# Mutating an antibody against the lamin tail domain of IFA-2

The starting design was an antibody Fv directed at the lamin tail domain (LTD) of IFA-2, an intermediate filament protein from Caenorhabditis elegans. Every complex described here was modeled, and every binding outcome was predicted rather than measured.

Target sequence: SRTSYQRSAKGNVAIKETSPEGKFVILENTHRAKEEPLGDWKLKRKIDGKREIVFTFPSDYILHPFQSVKIFARGQGIANPPEVLIFEGDETFGVGANVQTILYNNKGEERATHIQRQ

Starting design: VH: QVQLQQSGPRLVRPSQTLSLTCAISGDSITNKGFAWSWIRQSPSRGLEWLGRTYMDDEWINDYAVSVKSRITVNPDTSRNQFTLQLNSVTPEDTALYYCARFPLYLGELNPDLFYWGQGTLVTVSS VL: QSALTQPASVSGSPGQSITISCTGTSSLADFMDYVSWYQQHPDKAPKVLLYEAKKLASGVSSRFSGSKSGNTASLTISGLQAEDQADYHCSSVDSNGDEVFGGGTKLTVL

Computed backbone of the complex, before any changes:
């Protein structure tokens, strides 16, 4: 079967990669100079239109220029802030044929998307 | 094409202000895709980034820690240029000064991302 | 603050391939994907050859190529020519968004 990916961003933070096995998500600040405060921003994943998984950034988190952050599901990696964070809510970010991952700012506005389709 | 043309005095006395201008043609200083930077080069320190200005709803300035207390970079939209002011210079500030345009964003297909001015050798001496 | 380390000099003969390394401190490991490489002839401004570690700048020969492994980026010049004799600089950004330059590498073509 074929898997396709579609991404978009309205600002300086992009969803660089989502693990098809549900192990991790990687975000990237794509700006050379401007830091991006992500405190209380939410990363939501909707799996096959049904289940929704939510990760919330720590209130003081800042993604520095060109920095990436890798967020592992619980048990899938070792924390190393600020570069590596853990989603403590589950041992998986979910697996499905059609997975929509959306980053929301602290005002609930959509800032980036990553869509997986099989 | 994009061209950065530098001008300014080549001799500055200690304790005075070093002032250089970079005129832009072929692009607008308000282009949100780019930062407008000053870099200097000396035999002892090599290439050294000094600071930048860029437009992001308002003008943003970032300065290297080593010069932050003495530097100002000012955009001038009416003349499509930007300036460097470095206060309280010493002979240690003698260097070849460059202005440059650097891309602010990753990954896009603009083949002409980086431009440098021709360089201005500034000597600080009595 | 972070630093980029380059060899002070490298040499090669016409037609050969050479590689110039650019090694960041551990704090720069995640920023090595953003390395730019510059060529600088005497009395000239630096000219970008590569950006984002591997991307070839407009008008630059495909004899220049880039790679990255861990905290080391590399510039490879194949088919060396006399005009390749120049200084070569790597640069990236640090976690504060400050531009960081390596110390430069003098390439001699013998």
């Amino acid at each position: 079967s074929r898997t396709s990916y579609q991404r978009s961003a309205k600002g300086n933070v992009a969803i660089k990669e989502t693990s098809p096995e549900g192990k991790f998500v990687i975000l990237e600040n794509t700006h050379r100079a401007k830091e991006e405060p992500l405190g209380d921003w939410k990363l939501k994943r909707k799996i096959d239109g049904k289940r929704e998984i939510v990760f919330t950034f720590p209130s003081d988190y800042i993604l520095h220029p060109f920095q990436s952050v890798k967020i592992f599901a619980r048990g899938q990696g070792i924390a190393n802030p600020p570069e590596v964070l853990i989603f403590e809510g589950d041992e998986t970010f979910g697996v499905g044929a059609n997975v929509q991952t959306i980053l929301y700012n602290n005002k609930g506005e959509e800032r980036a998307t990553h869509i997986q389709r099989q | 094409q994009v061209q950065l043309q530098q001008s300014g005095p080549r001799l500055v006395r200690p304790s005075q202000t070093l002032s250089l201008t970079c005129a832009i043609s072929g692009d607008s200083i308000t282009n949100k895709g780019f930062a407008w930077s000053w870099i200097r080069q000396s035999p002892s320190r090599g290439l050294e980034w000094l600071g930048r200005t860029y437009m992001d709803d308002e003008w943003i300035n970032d300065y290297a820690v080593s010069v932050k207390s003495r530097i100002t970079v000012n955009p001038d939209t009416s003349r499509n240029q930007f300036t460097l002011q470095l206060n309280s210079v010493t002979p240690e500030d003698t260097a070849l000064y460059y202005c440059a345009r650097f891309p602010l964003y990753l990954g896009e297909l603009n083949p002409d991302l980086f431009y440098w001015g021709q360089g201005t050798l500034v000597t600080v001496s009595s | 603050q972070s630093a980029l380390t380059q060899p002070a000099s490298v040499s090669g003969s016409p037609g050969q391939s050479i590689t110039i390394s650019c090694t960041g401190t551990s704090s720069l490991a995640d920023f090595m994907d953003y390395v730019s490489w510059y060529q600088q002839h005497p009395d000239k401004a630096p000219k970008v050859l590569l950006y984002e570690a591997k991307k070839l700048a407009s008008g630059v020969s495909s004899r220049f190529s880039g790679s990255k492994s861990g905290n080391t980026a590399s510039l490879t010049i194949s088919g060396l020519q006399a005009e390749d004799q120049a200084d070569y600089h790597c640069s990236s950004v640090d976690s504060n968004g400050d531009e960081v330059f390596g110390g430069g590498t003098k390439l001699t073509v013998l």

Residues are numbered sequentially along each chain, not by an antibody scheme.

The heavy chain sat along the target loop from T30 to K34. In CDR-H3, heavy P103, L104 and L106 hydrogen-bonded to this loop through their backbones, while heavy L104 and Y105 leaned on target H31. In CDR-H2, heavy R52 and Y54 covered target A33, and heavy D56 formed a salt bridge with target K34.

The light chain gathered F31, Y34 and V93 around target F66. Light E99 paired with target R32, and light D30 lay near another negative charge, target E83. This design was the first baseline.

## Heavy R52I, heavy L106T and light V93M

Together, heavy R52I, heavy L106T and light V93M were predicted to diminish binding. Heavy R52 had rested on target A33, heavy L106 on target E28, T30 and F66, and light V93 on target R32 and F66. The mutant could not be placed reliably, so disturbed packing was only a possible explanation. The baseline stood.

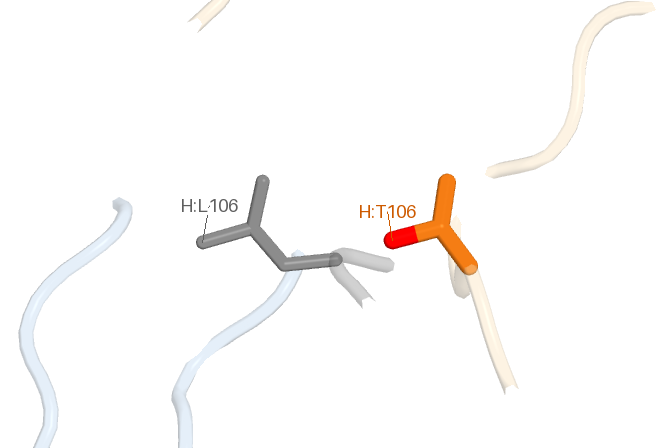
Heavy L106T, with the old binder laid onto the new pose; old side chains are gray, new ones orange and target residues blue, though none is close enough to appear here. Throughout, dashed lines are the polar contacts of just the one model drawn; the description keeps to bonds found in a majority of the models.

## Heavy F102Q, heavy Y105T and light N96F

Predicted binding was reduced with heavy F102Q, heavy Y105T and light N96F. Heavy Y105 had packed against target H31, while the other two residues only grazed the target. Threonine may have covered the histidine less well than an aromatic ring, but the new pose was too uncertain to tell. None of the mutations was kept.

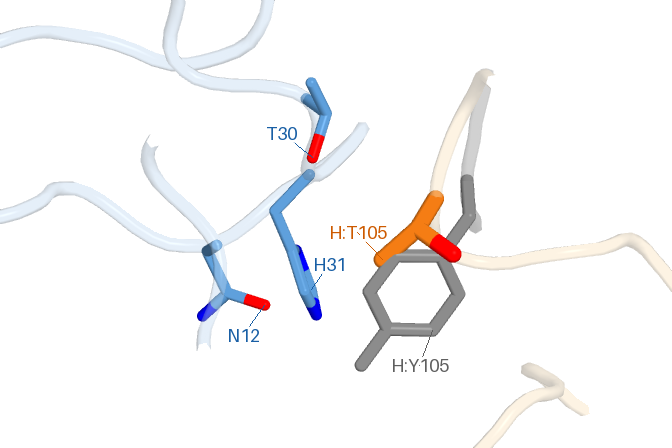
Heavy Y105T beside target N12, T30 and H31.

## Heavy R52Y, heavy L104R and light Y34I

The mutant carrying heavy R52Y, heavy L104R and light Y34I was expected to be a weaker binder and was dropped. The original residues had contacted target A33, H31 and F66, respectively, and light Y34 had also hydrogen-bonded to target E28 and the F66 backbone. Isoleucine lacks tyrosine's hydroxyl, and arginine puts charge where leucine was nonpolar. Without a dependable pose, neither explanation could be checked.

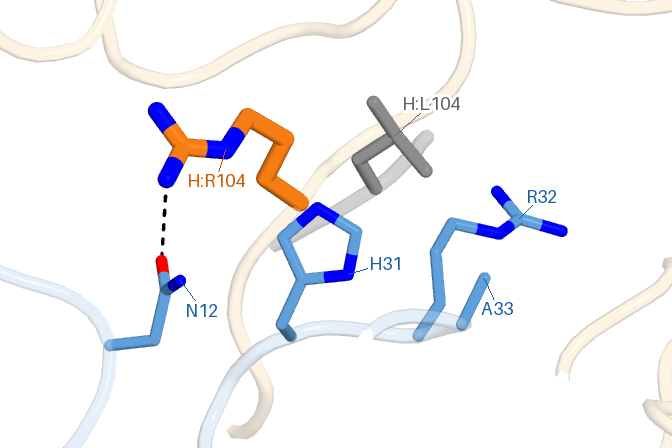
Heavy L104R with target N12, H31, R32 and A33.

## Light F31Y, D94T and N96S

Light F31Y, D94T and N96S were predicted to boost binding, and this mutant became the baseline. Light F31 had lain against target F66 and Q67. Tyrosine kept the F66 contact and added a hydrogen bond to the target P65 backbone, presumably through its hydroxyl. Light position 94 lost a faint contact with target P65, and position 96 remained peripheral. The new bond was a plausible contributor, although no mutation was tested alone.

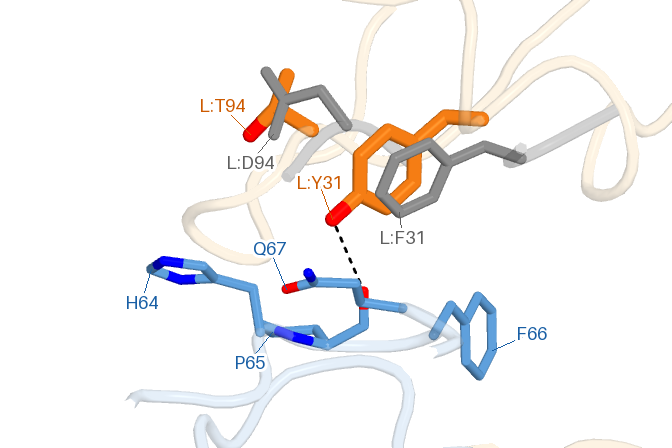
Light F31Y and D94T with target H64, P65, F66 and Q67.

## Heavy P103Y

With heavy P103Y alone, predicted binding was greatly improved, and the mutation was carried forward. In the baseline, the proline only brushed target R32; the tyrosine brushed both R32 and F66. Such faint contacts did not explain so large a gain. Replacing a rigid proline with an aromatic residue may have helped CDR-H3 adopt a more suitable shape.

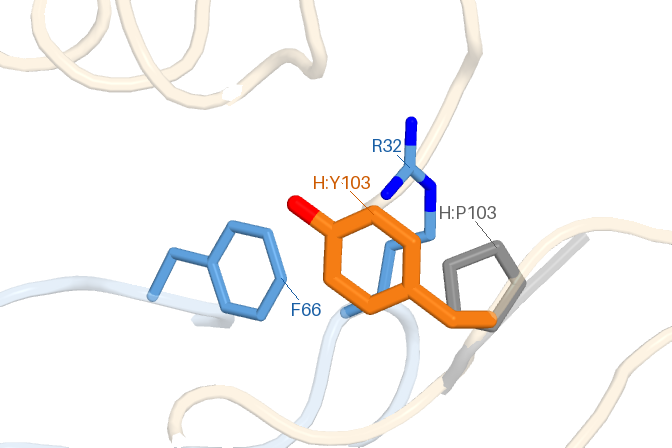
Heavy P103Y near target R32 and F66.

## Heavy Y103P, light D98S and light E99D

Combining heavy Y103P with light D98S and E99D was predicted to diminish binding sharply, so the baseline stayed. The restored proline made a backbone hydrogen bond to target R32, and light D99 kept the R32 salt bridge but lost glutamate's packing. Light position 98 had no lasting contact either way. Elsewhere, light S95 stopped packing on target H64, while heavy D56 gained packing on target K34. Given the previous mutant, losing the tyrosine was the likeliest cause.

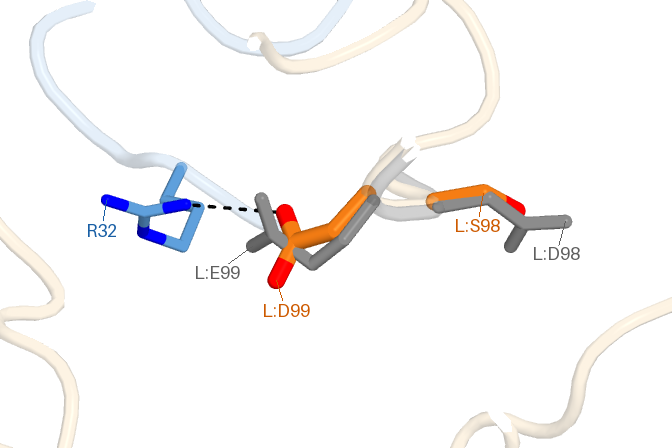
Light E99D and D98S with target R32.

## Light D30G

Light D30G was expected to make a slightly stronger binder, and it joined the baseline. The aspartate had sat near target E83, whereas glycine made no persistent contact, so the gain probably came from relieving repulsion between negative charges. Heavy Y103 also picked up a backbone hydrogen bond to target R32.

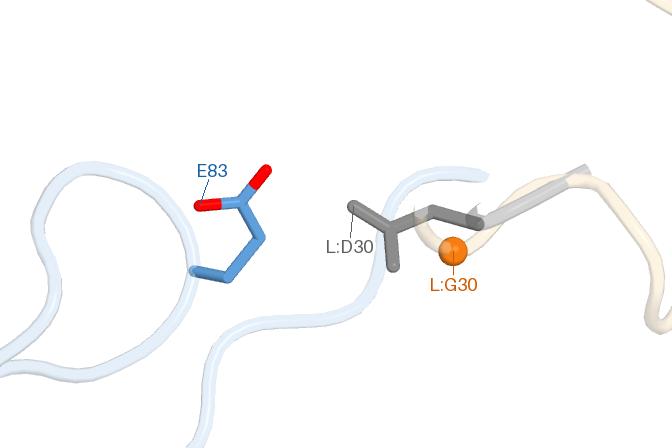
Light D30G and target E83.

## Heavy N110L

Predicted binding was essentially unchanged by heavy N110L. Although this position lay in CDR-H3, neither asparagine nor leucine engaged the target steadily, so the added hydrophobic surface apparently found no partner there. The baseline kept asparagine.

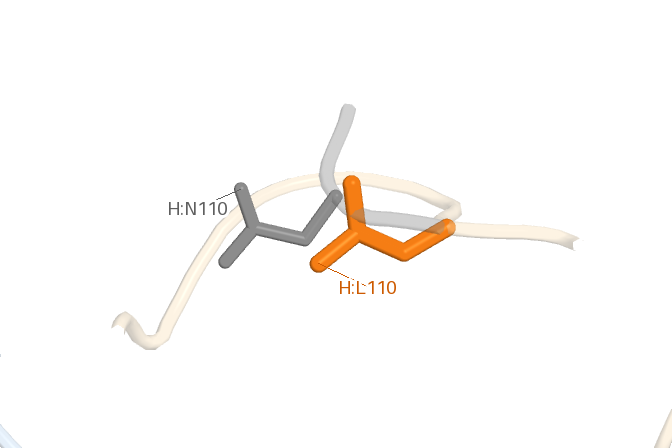
Heavy N110L, with the old binder laid onto the new pose and no target residue near enough to draw.

## Heavy F102Y, heavy L104S and light S95L

Heavy F102Y, heavy L104S and light S95L gave what was expected to be a far weaker binder, which was set aside. Heavy F102 had only skimmed target R32. Heavy L104, however, had packed on target H31 and bonded backbone to backbone with R32, while light S95 had held target H64 through packing and a backbone hydrogen bond. Shrinking one and enlarging the other may have spoiled the fit, but no trustworthy pose emerged.

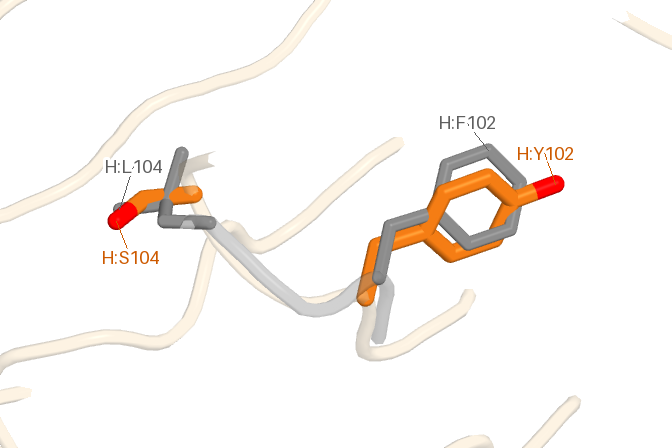
Heavy L104S and F102Y, with the old binder laid onto the new pose and no target residue within drawing range.

## Heavy M55F

Heavy M55F left predicted binding about the same and was not adopted. Despite sitting between contact residues in CDR-H2, neither methionine nor phenylalanine touched the target consistently. Heavy I60 gained packing against target K34, with no evident benefit.

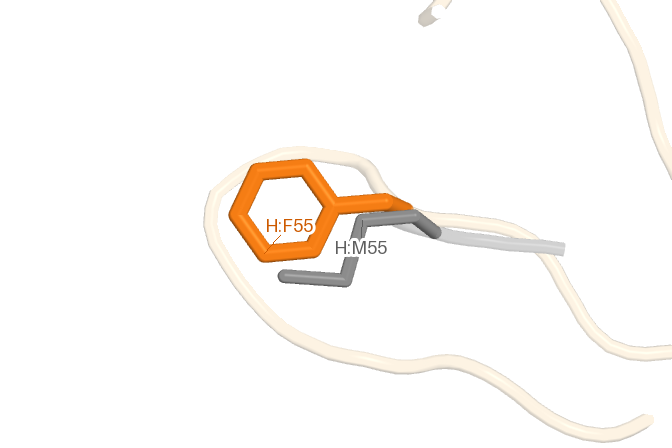
Heavy M55F, with no target residue close enough to show.

## Heavy Y103P, heavy L106P and light T94D

Predicted binding was reduced by heavy Y103P, heavy L106P and light T94D, and the baseline held. Heavy P106 still packed on target T30 and F66 but lost the backbone bond to T30, perhaps because proline has no amide hydrogen to donate. Hydrogen bonds also vanished from heavy position 103, light Y34 and light S95 to target R32, F66 and H64, respectively. Light position 94 stayed marginal. Either proline could have contributed.

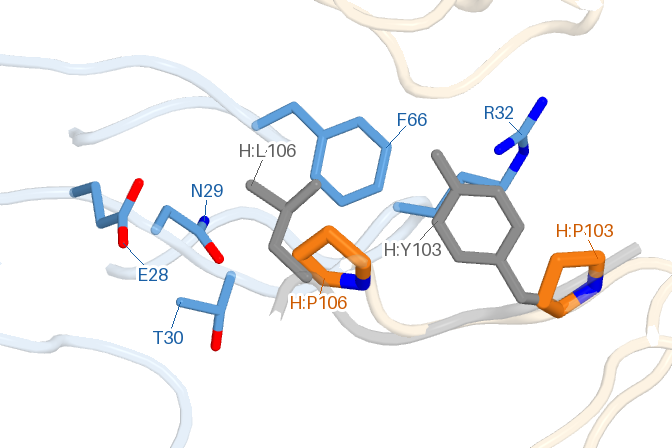
Heavy L106P and Y103P with target E28, N29, T30, R32 and F66.

## Heavy G33E, Y103P and Y105E

Heavy G33E, Y103P and Y105E were predicted to diminish binding and were discarded. Heavy position 33 remained without a steady contact, and heavy P103 retained the backbone bond to target R32. Heavy E105 kept the packing on target H31 and added a hydrogen bond to T30. Light D33 gained a salt bridge to target K16, but light S95 let go of target H64. The new contacts apparently could not offset the losses, which included heavy Y103.

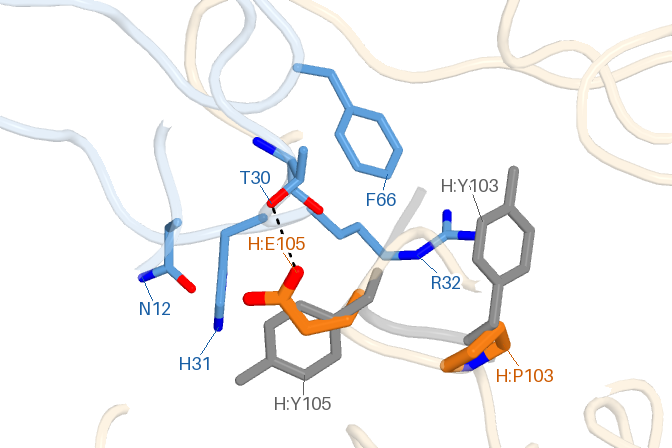
Heavy Y105E and Y103P with target N12, T30, H31, R32 and F66.

## Light Y34M

The single mutant light Y34M was expected to be a weaker binder, so tyrosine stayed. Methionine packed on target R32 and F66 but lost tyrosine's hydrogen bond to the F66 backbone. The bonds from light Y31 to target P65 and from heavy Y103 to target R32 also disappeared. Despite extra heavy-chain packing on R32 and a new bond from light G30 to target Q67, the site seemed to prefer a ring bearing a hydroxyl.

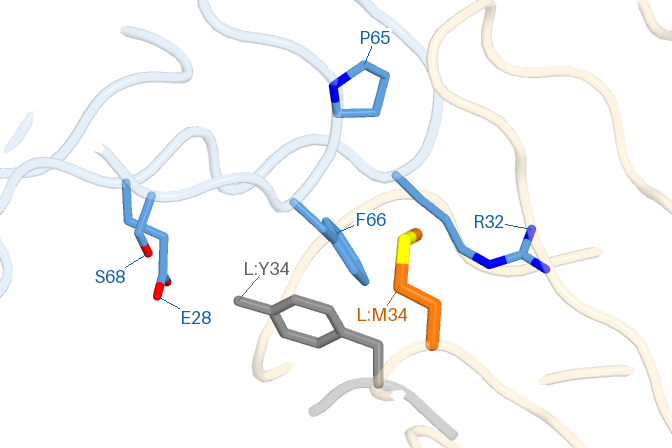
Light Y34M among target E28, R32, P65, F66 and S68.

## Light E99D

On its own, light E99D left predicted binding roughly unchanged. The shorter aspartate preserved the salt bridge to target R32, suggesting that charge mattered more than length. That arginine also gained packing from heavy F102 but lay near the like charge of heavy R52. The baseline retained glutamate.

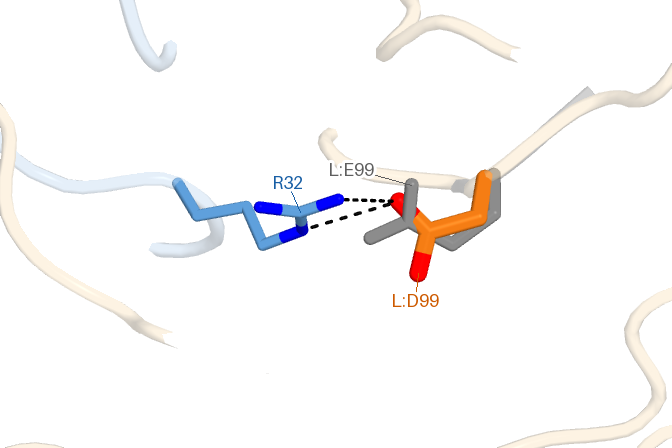
Light E99D beside target R32.

## Heavy G33E, heavy L106P and light E99D

With heavy G33E, heavy L106P and light E99D, predicted binding was reduced, and none was kept. Heavy P106 stayed on target F66 but lost both its packing and its backbone bond to T30. Light Y34 and S95 lost their hydrogen bonds, as in the earlier L106P mutant. Heavy E33 made no stable contact, and light D99, tolerated alone, kept its salt bridge, leaving the proline as the main suspect.

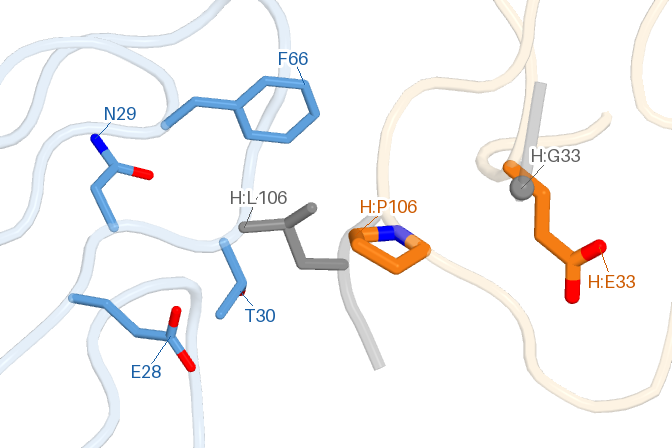
Heavy L106P and G33E with target E28, N29, T30 and F66.

## The resulting design

The best design carried heavy P103Y and light D30G, F31Y, D94T and N96S. It was expected to be a far stronger binder than the start, although its interface was modeled with only moderate confidence.

Final sequence: VH: QVQLQQSGPRLVRPSQTLSLTCAISGDSITNKGFAWSWIRQSPSRGLEWLGRTYMDDEWINDYAVSVKSRITVNPDTSRNQFTLQLNSVTPEDTALYYCARFYLYLGELNPDLFYWGQGTLVTVSS VL: QSALTQPASVSGSPGQSITISCTGTSSLAGYMDYVSWYQQHPDKAPKVLLYEAKKLASGVSSRFSGSKSGNTASLTISGLQAEDQADYHCSSVTSSGDEVFGGGTKLTVL

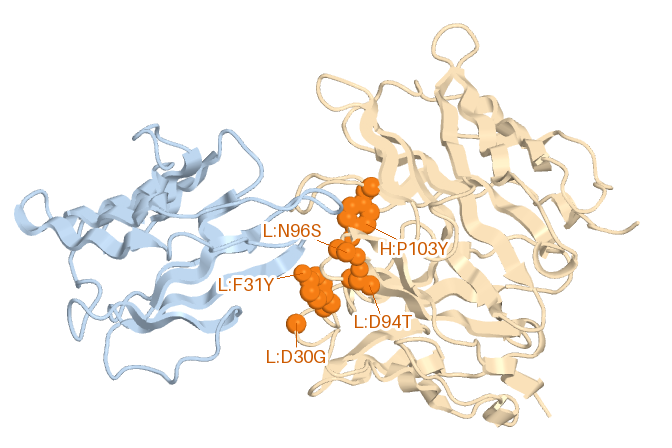
The whole final complex, with the target pale blue, the binder pale orange and side chains that differ from the start as orange spheres.

## What this target wants from a binder

Along target T30 to K34, the predictions favored a CDR-H3 that hydrogen-bonded through its backbone, with leucines at heavy 104 and 106 and tyrosine at heavy 105 supplying packing. Tyrosine at heavy 103 gave the clearest gain, though its contacts did not reveal why. Heavy R52 and Y54 covered target A33, while acidic residues at heavy 56 and light 99 met target K34 and R32. Either glutamate or aspartate served at light 99.

Around target F66, the favored design used tyrosines at light 31 and 34 to combine packing with hydrogen bonds to the target backbone, supported by the small light V93 and S95.

The predictions argued against an acidic residue at light 30 and methionine at light 34. Proline was disfavored at heavy 103 and probably at heavy 106. Polar or charged replacements for the CDR-H3 leucines at 104 and 106 also looked risky, although these appeared only alongside other mutations.